# Reading a nanobody's interface with an Evansella adenylate cyclase

The target, an adenylate cyclase from Evansella or a domain of it: MSHEIEIEFKNILTEEEYSRLLQTYSIHLNDVISQVNYYFDTKDMDLKNNRCALRIRNKETLYTLTLKQSSEENTIFETHQSLNKEEFEDAISYGHLPKGDVTHQLISIIPHSKNVQYLGKLTTERAEKNLVEGLLVLDKSYYFDTVDYELEFECDDVKSGQAFFNQLLEKNRIPKRKTDSKMSRFFQKKIEEE

The starting binder, a nanobody: QVQLQESGGGLVQPGGSLRLSCAASGSVSRMIEGGWYRQAPGKQRELVAAIMINGATLYADSVKGRFTISRDNAKNTVYLQMNSLKPEDTAVYYCTAFFLTNLTDYWGQGTQVTVSS

The predicted pose of the binder on its target:
């Protein structure tokens, strides 16, 4: 299935909080997987301005083009399209996206003559832990001269997920922090450097 | 594999200019990103400038208007033109480059830039 709905909660962490959560959940180096996000938008930032994000994620030999469309708070509609290596290279080099579910969705968001372009990459060391309540995710991300740390929680229900996430933060003595998406943090840093 | 060769560093008086070069050799594809970082003694390494395959550039606030990054795709070379140099620009400058061949960031060995009267 190339489409999905994701419910997630997120909180930026300090390095100490990140390290402590790794220990609390018994997460080892073998459980950490590296992935790279390659971000795309138009010159006018049409996707960002419409609460959307476009990326290609590389994990091992897999390349996945994803369009994220924010809907309600904490709910994201995702459209996925697999790419081969040549398609990935064309996208990075020239902004060419092959026909598929993502490009069909893009028609309704981007004016017909505009092209997307590669804007940069963010590398993430990701650890996941399956809990009864949902999926716990710990991320260490690198972009430009920045390293940041993030806790994410993915679940099937907004209300119970919010309650669990609040309890998790409180139990681990982590203050609630308004947390923008990785792509938003990447672009905030890019704007500050310009 | 891929090697980055930096050149053009040295000693210069305040207000002077230097041009750094970074040539990539080995089994290289098209350079997707090129960049320069710097590190002064006792400081963290910081981004100075970056250039993307589409020609878009980034500059640290401290160098805007004084430094210009450019690239020569035929030579897989990145340049940093540094004008109006200040003592605060004294650092080791490191070249970086990202290529599709290995999807890996490469780093040069660094070249010293010293701005002193």
């Amino acid at each position: 299935m190339s489409h999905e709905i994701e419910i997630e909660f997120k909180n930026i962490l300090t390095e100490e909080e990140y390290s402590r959560l790794l220990q609390t959940y018994s997460i080892h180096l073998n459980d950490v997987i590296s992935q790279v996000n390659y971000y795309f938008d138009t010159k006018d930032m049409d996707l960002k301005n419409n609460r959307c994000a476009l990326r290609i994620r590389n994990k091992e030999t897999l390349y996945t083009l994803t369009l994220k469309q924010s809907s309600e708070e904490n709910t994201i509609f995702e459209t996925h399209q697999s790419l081969n290596k040549e398609e990935f290279e064309d996208a990075i080099s020239y902004g060419h996206l092959p026909k598929g579910d993502v490009t069909h969705q893009l028609i309704s968001i981007i004016p017909h003559s505009k092209n997307v372009q590669y804007l940069g990459k963010l590398t993430t060391e990701r650890a996941e832990k399956n809990l009864v309540e949902g999926l716990l995710v710990l991320d260490k991300s690198y972009y430009f001269d920045t390293v940041d740390y993030e806790l994410e929680f993915e679940c099937d229900d907004v209300k119970s997920g919010q309650a669990f996430f609040n309890q998790l933060l409180e139990k681990n003595r982590i203050p609630k922090r308004k947390t923008d998406s990785k792509m938003s943090r990447f672009f905030q840093k890019k704007i500050e450097e310009e | 594999q891929v090697q980055l060769q930096e050149s053009g560093g040295g000693l210069v008086q305040p207000g002077g200019s230097l041009r750094l070069s970074c040539a990539a050799s080995g089994s290289v594809s098209r350079m997707i990103e090129g960049g320069w970082y710097r590190q002064a003694p006792g400081k963290q390494r910081e981004l100075v400038a970056a250039i993307m395959i589409n020609g878009a550039t980034l500059y640290a606030d401290s160098v805007k208007g004084r430094f210009t990054i450019s690239r020569d795709n035929a030579k897989n070379t990145v340049y940093l033109q540094m004008n109006s140099l200040k003592p605060e620009d004294t650092a080791v400058y490191y070249c970086t480059a990202f290529f599709l061949t290995n999807l890996t960031d490469y780093w040069g060995q660094g070249t010293q830039v010293t701005v002193s009267s």

The site on the target combines a helical patch from Phe88 to Tyr94, strands bearing Tyr38 and Gln117 through Lys121, and loops bearing Phe144, Asp145, Lys190 and Glu193. The nanobody meets it with its three binding loops, CDR1 to CDR3, and part of its framework. Numbering runs sequentially along each chain and follows no antibody scheme.

All structures and binding outcomes here come from computation, not experiment. Each round makes one swap in the incumbent, the best design so far.

## The target's helical patch

Where does L100I belong: stronger binder, weaker binder, or no change? No change is predicted, so the starting design remains the incumbent. Leu100, in CDR3, rests against the target's Glu89 and Ile92, and isoleucine does the same, as might be expected of an equally large, greasy side chain. Elsewhere, binder Met52 gains contact with target Leu119, while binder Arg30 loses its hydrogen bond to target Tyr94.

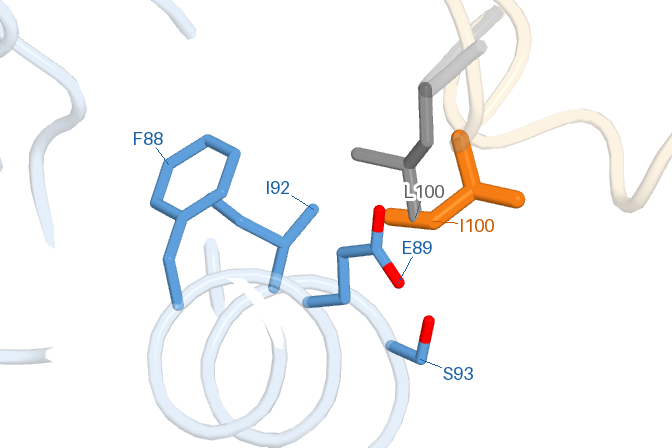
L100I, with the old side chain in gray, the new one in orange, and target Phe88, Glu89, Ile92 and Ser93 in blue. Dashes in these pictures mark polar contacts in a single prediction; the text goes by what most predictions agree on, which may be fewer bonds.

Would you estimate that I53R improves, impairs, or maintains binding? It likely impairs it severely, and the swap is dropped. Ile53, in CDR2, lies against target Ser93, but with arginine the nanobody cannot be placed reliably. A long, charged side chain may be hard to accommodate so close to the helix.

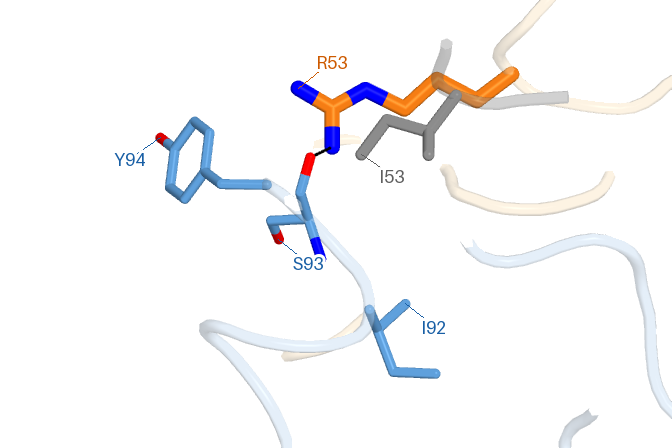
I53R beside target Ile92, Ser93 and Tyr94.

Which better describes the L100S variant: a stronger binder than the incumbent, or a weaker one? A far weaker one, by prediction, so leucine stays. Where leucine covers target Glu89 and Ile92, serine only grazes Glu89. The small polar side chain probably buries too little surface, and a new contact between binder Ile32 and target Ser93 does not make up for it.

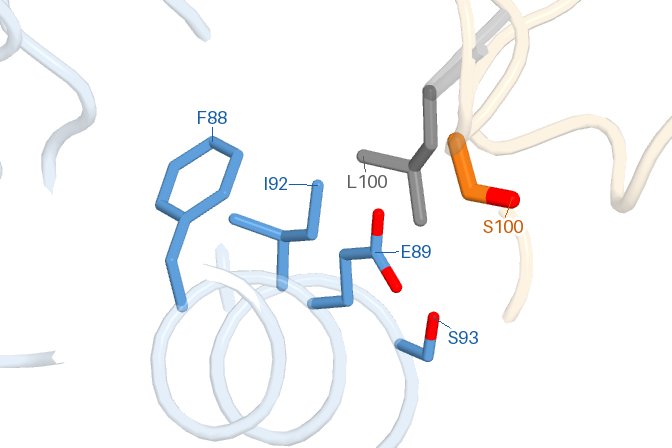
L100S with target Phe88, Glu89, Ile92 and Ser93.

## CDR3 and the target's Lys121

Would the D105W variant bind more weakly than the incumbent, or more strongly? Much more weakly, the prediction says, and it is set aside. Asp105, in CDR3, forms a salt bridge with target Lys121. Tryptophan removes the negative charge and adds a bulky ring system, and no dependable complex emerges. Either change could be responsible.

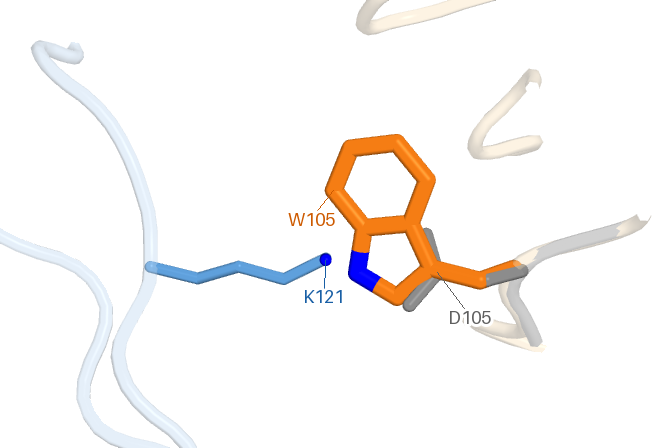
D105W, laid onto the earlier design's pose, beside target Lys121.

Could you say whether D105Y is predicted to improve on the incumbent? No, it is a large step backward, and Asp105 stays. Tyrosine lies against target Lys121 but cannot form the salt bridge, and binder Glu33 also loses its hydrogen bond to target Tyr118. Together, the two aromatic swaps suggest that this position needs to pair with the lysine's charge, and that touching it is not enough.

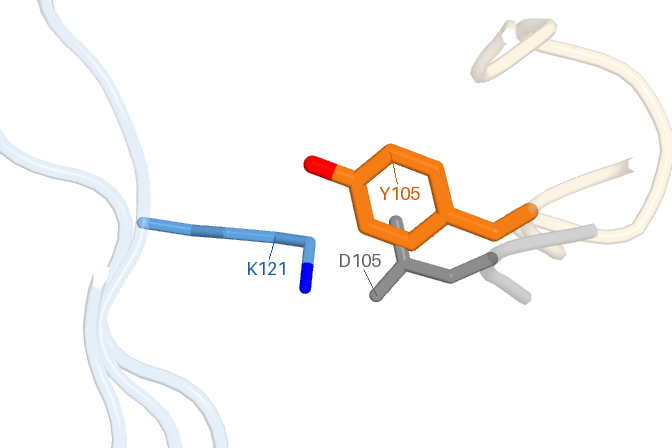
D105Y next to target Lys121.

## Across the helix and strands

Which bin fits R30M: stronger, weaker, or unchanged? Predicted binding is essentially unchanged, and the incumbent stands. Arg30, in CDR1, leans on target Tyr94 and hydrogen-bonds to it. Methionine gives up that bond but touches both Ser93 and Tyr94, so the bond is either worth little or offset by the added contact.

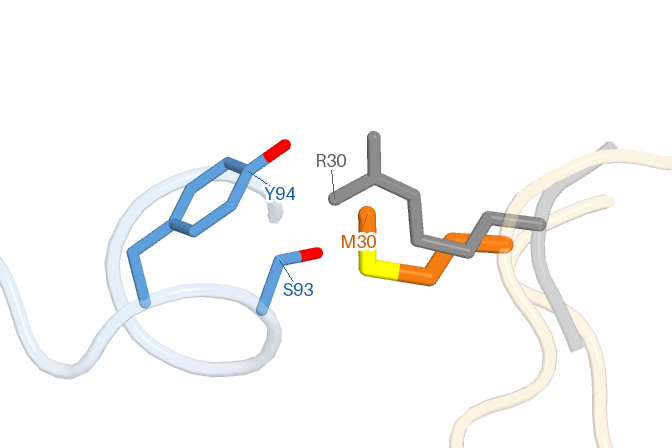
R30M alongside target Ser93 and Tyr94.

Is I53D expected to improve, impair, or maintain binding? It likely impairs it badly, so Ile53 remains. Isoleucine's contact with target Ser93 gives way to a complex too uncertain to interpret. Since both a positive and a negative residue fare poorly, the likelier problem is charge of either sign, which is costly to shield from water.

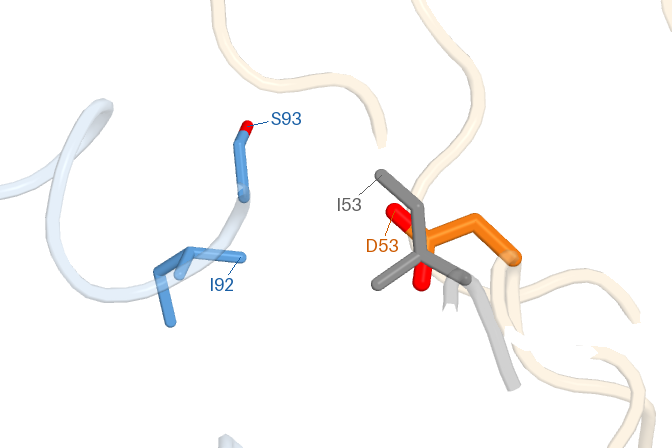
I53D near target Ile92 and Ser93.

Is the F98R variant better described as a stronger binder than the incumbent, or a weaker one? It is computed to be far weaker and is discarded. Phe98, in CDR3, sits against target Tyr38 and Lys121, whereas the arginine variant finds no convincing placement. Arginine plausibly hurts both by removing the ring and by bringing a positive charge near the lysine.

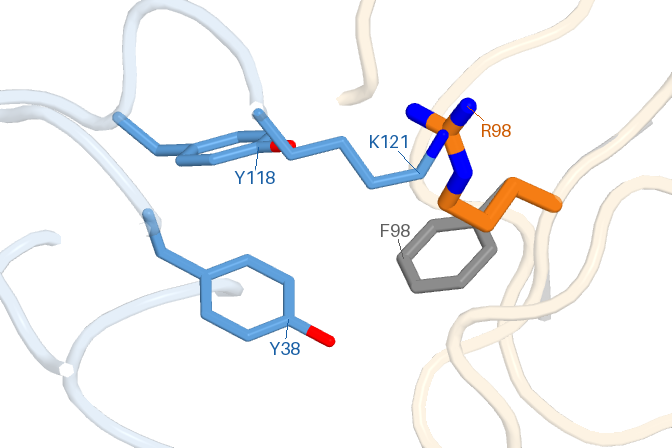
F98R, overlaid on the earlier design's pose, with target Tyr38, Tyr118 and Lys121.

Would L100Y make binding weaker or stronger? Weaker, most likely, though the predicted drop is smaller than with serine, and Leu100 is retained. Tyrosine keeps contact with target Glu89 but trades Ile92 for Phe88.

The surrounding contacts shift too. Binder Arg30 leaves target Tyr94 for a salt bridge with Glu89, and binder Ile53 loses target Ser93, while binder Ile32 and Glu33 gain contacts with target Tyr38 and Lys121, respectively. The larger ring appears to push the loops into a less favorable fit along the helix.

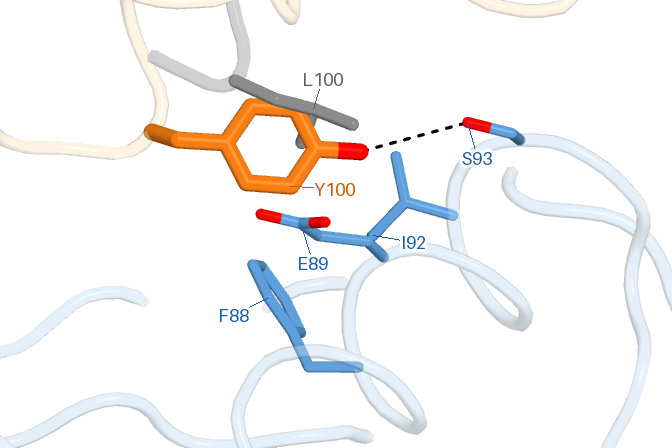
L100Y among target Phe88, Glu89, Ile92 and Ser93.

## The target's loops and neighboring strand

Can you tell whether Y59F is predicted to be an improvement? No, it is roughly equal, and Tyr59 stays. This CDR2 residue forms a backbone-to-backbone hydrogen bond with target Glu193, and phenylalanine preserves it. The missing hydroxyl takes no part in that bond, which probably explains the indifference.

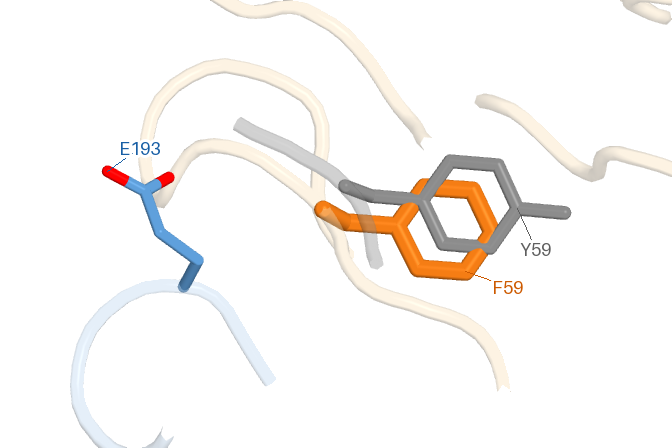
Y59F beside target Glu193.

How would you sort E33F: stronger binder, weaker binder, or no change? A much weaker binder is predicted, so the swap is not kept. Glu33, in CDR1, lies against target Tyr118 and hydrogen-bonds to it. With phenylalanine, no trustworthy arrangement appears. The ring cannot supply that hydrogen bond and may also be too bulky for the space.

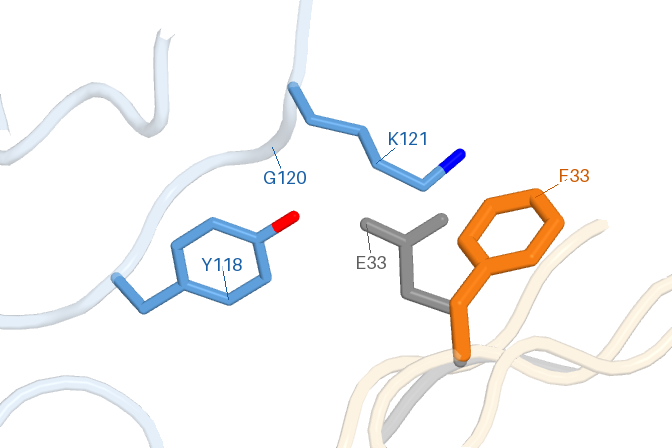
E33F, placed on the earlier design's pose, with target Tyr118, Gly120 and Lys121.

What is your estimate for A56F: does it improve, impair, or maintain binding? It likely improves it, by prediction, and this variant becomes the incumbent. Ala56, in CDR2, has no lasting contact with the target, whereas phenylalanine reaches the target's Leu119 and Lys190.

Binder Met52 also settles against target Leu119 and Gly120, and binder Glu33 gains a salt bridge with target Lys121. A ring suits both leucine and the hydrocarbon stem of lysine, so it probably fills unused space and helps seat its neighbors.

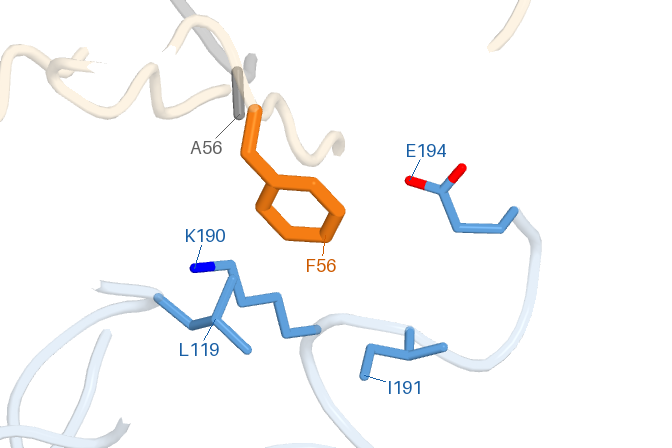
A56F with target Leu119, Lys190, Ile191 and Glu194.

## The CDRs along the helix and strands

Which describes R30Y better: stronger than the new incumbent, or weaker? Neither, as it is modelled to bind about equally, and Arg30 remains. Tyrosine loses arginine's hydrogen bond and packing with target Tyr94 and finds no steady partner of its own. Taken with the methionine result, this suggests that position 30 contributes little.

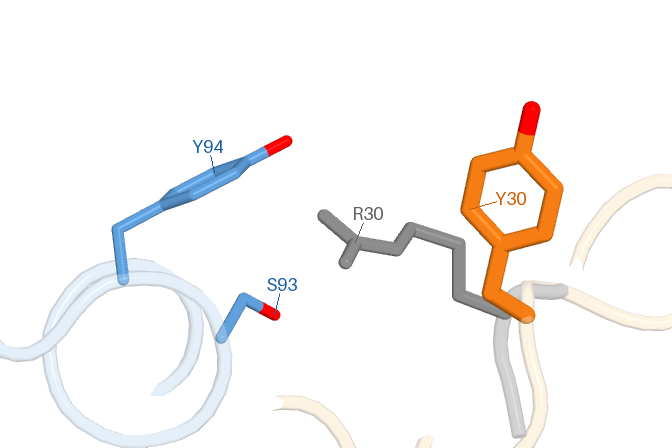
R30Y near target Ser93 and Tyr94.

Would the F98D variant hold the target more weakly or more strongly? Far more weakly, in the prediction, so Phe98 stays. The ring that meets target Tyr38 and Lys121 is gone, and the complex is no longer well defined. Aspartate could in principle pair with the lysine, yet it fares poorly just as arginine does, which points to lost ring packing as the shared cause.

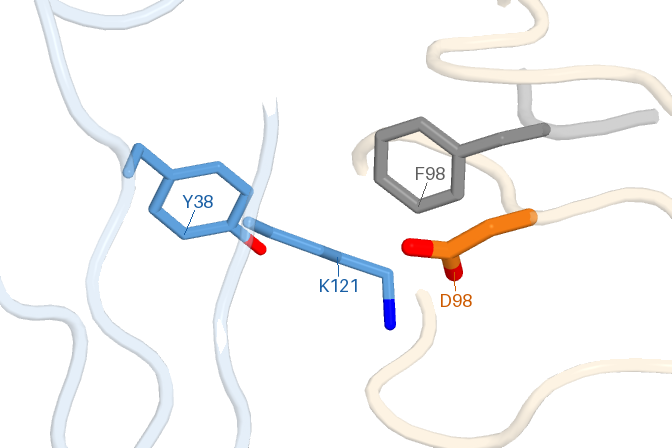
F98D beside target Tyr38 and Lys121.

Would you say that N54G is predicted to improve on the incumbent? Yes, it is an improvement, and it is carried forward with A56F. Asn54, in CDR2, hydrogen-bonds to target Gln117 in the starting design but simply rests against it in the incumbent. Glycine scarcely brushes Gln117, and binder Phe56 loses contact with target Lys190.

These contacts do not explain the gain. Glycine allows backbone angles that are difficult for other residues and may let the loop relax, but that is conjecture.

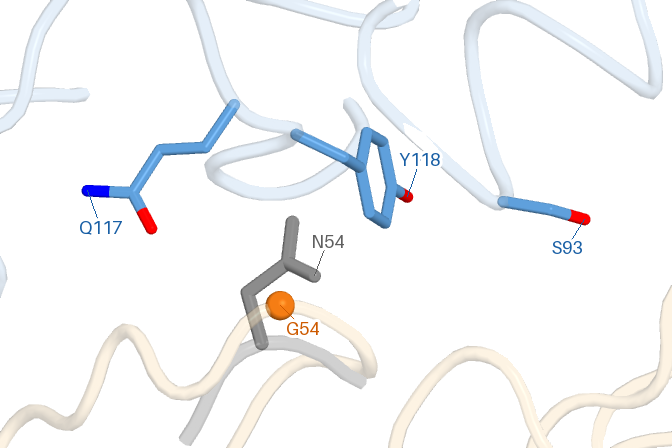
N54G with target Ser93, Gln117 and Tyr118.

Does I32V go under stronger binder, weaker binder, or no change? No change is expected, and the incumbent keeps Ile32. This CDR1 residue spans target Ile92 and Tyr118, while valine, one carbon smaller, reaches only Ile92. Its contact with Tyr118 therefore seems dispensable.

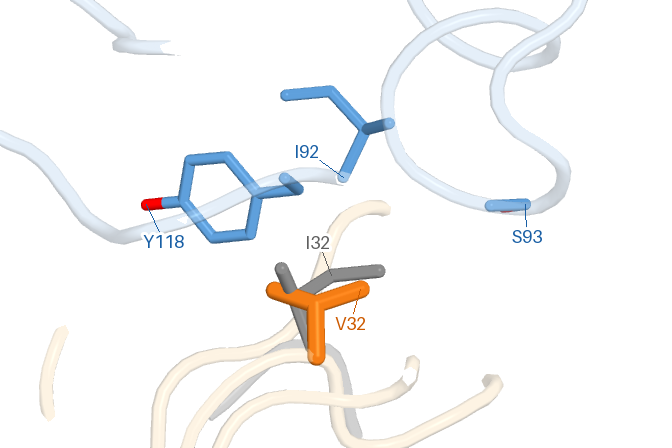
I32V alongside target Ile92, Ser93 and Tyr118.

Would you expect I53T to improve, impair, or maintain binding? It is predicted to maintain it, and the incumbent is unchanged. Threonine touches target Ser93 as isoleucine does. Binder Arg30 also reaches Ser93, while binder Leu100 loses target Ile92 at no evident net cost. Unlike arginine and aspartate, threonine is uncharged and branches near the backbone like isoleucine, which may be why it is tolerated.

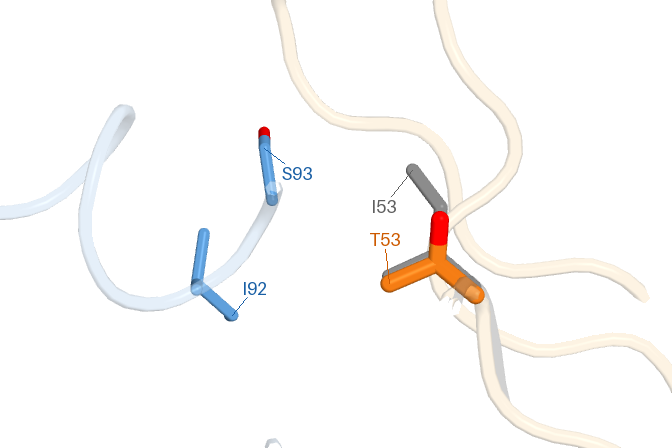
I53T next to target Ile92 and Ser93.

## The whole interface

The best design carries A56F and N54G. It is predicted to bind far better than the start, and its interface is modelled with confidence.

Its sequence: QVQLQESGGGLVQPGGSLRLSCAASGSVSRMIEGGWYRQAPGKQRELVAAIMIGGFTLYADSVKGRFTISRDNAKNTVYLQMNSLKPEDTAVYYCTAFFLTNLTDYWGQGTQVTVSS

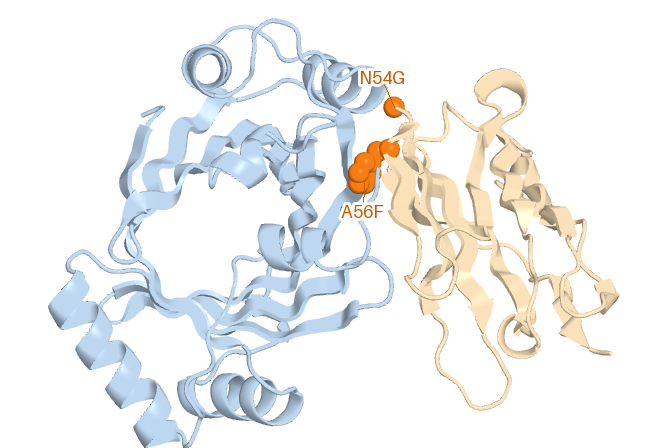
The final complex, with the target in pale blue, the binder in pale orange, and the A56F and N54G positions as orange spheres.

Along the target's strands, the predictions favor acidic residues together with an aromatic ring. Binder Asp105 and Glu33 pair with target Lys121, Glu33 also hydrogen-bonds to target Tyr118, and binder Phe98 covers target Tyr38 and Lys121. They also favor phenylalanine at binder position 56, which in the final design meets target Met45 and Leu119, with glycine nearby at 54.

Against the helix, they favor a medium-sized aliphatic residue, leucine or isoleucine, at binder position 100, and an uncharged, branched one, isoleucine or threonine, at 53. Position 30 accepts quite different side chains, while 32 and 59 tolerate the conservative swaps tried. Framework residues Tyr37 and Leu47 contact target Phe144 and Asp145, but their importance is untested.

The changes to avoid, by these predictions, are a charge at binder position 53 or 98, an aromatic ring in place of the acid at 33 or 105, and either a small polar residue or a bulky ring at 100.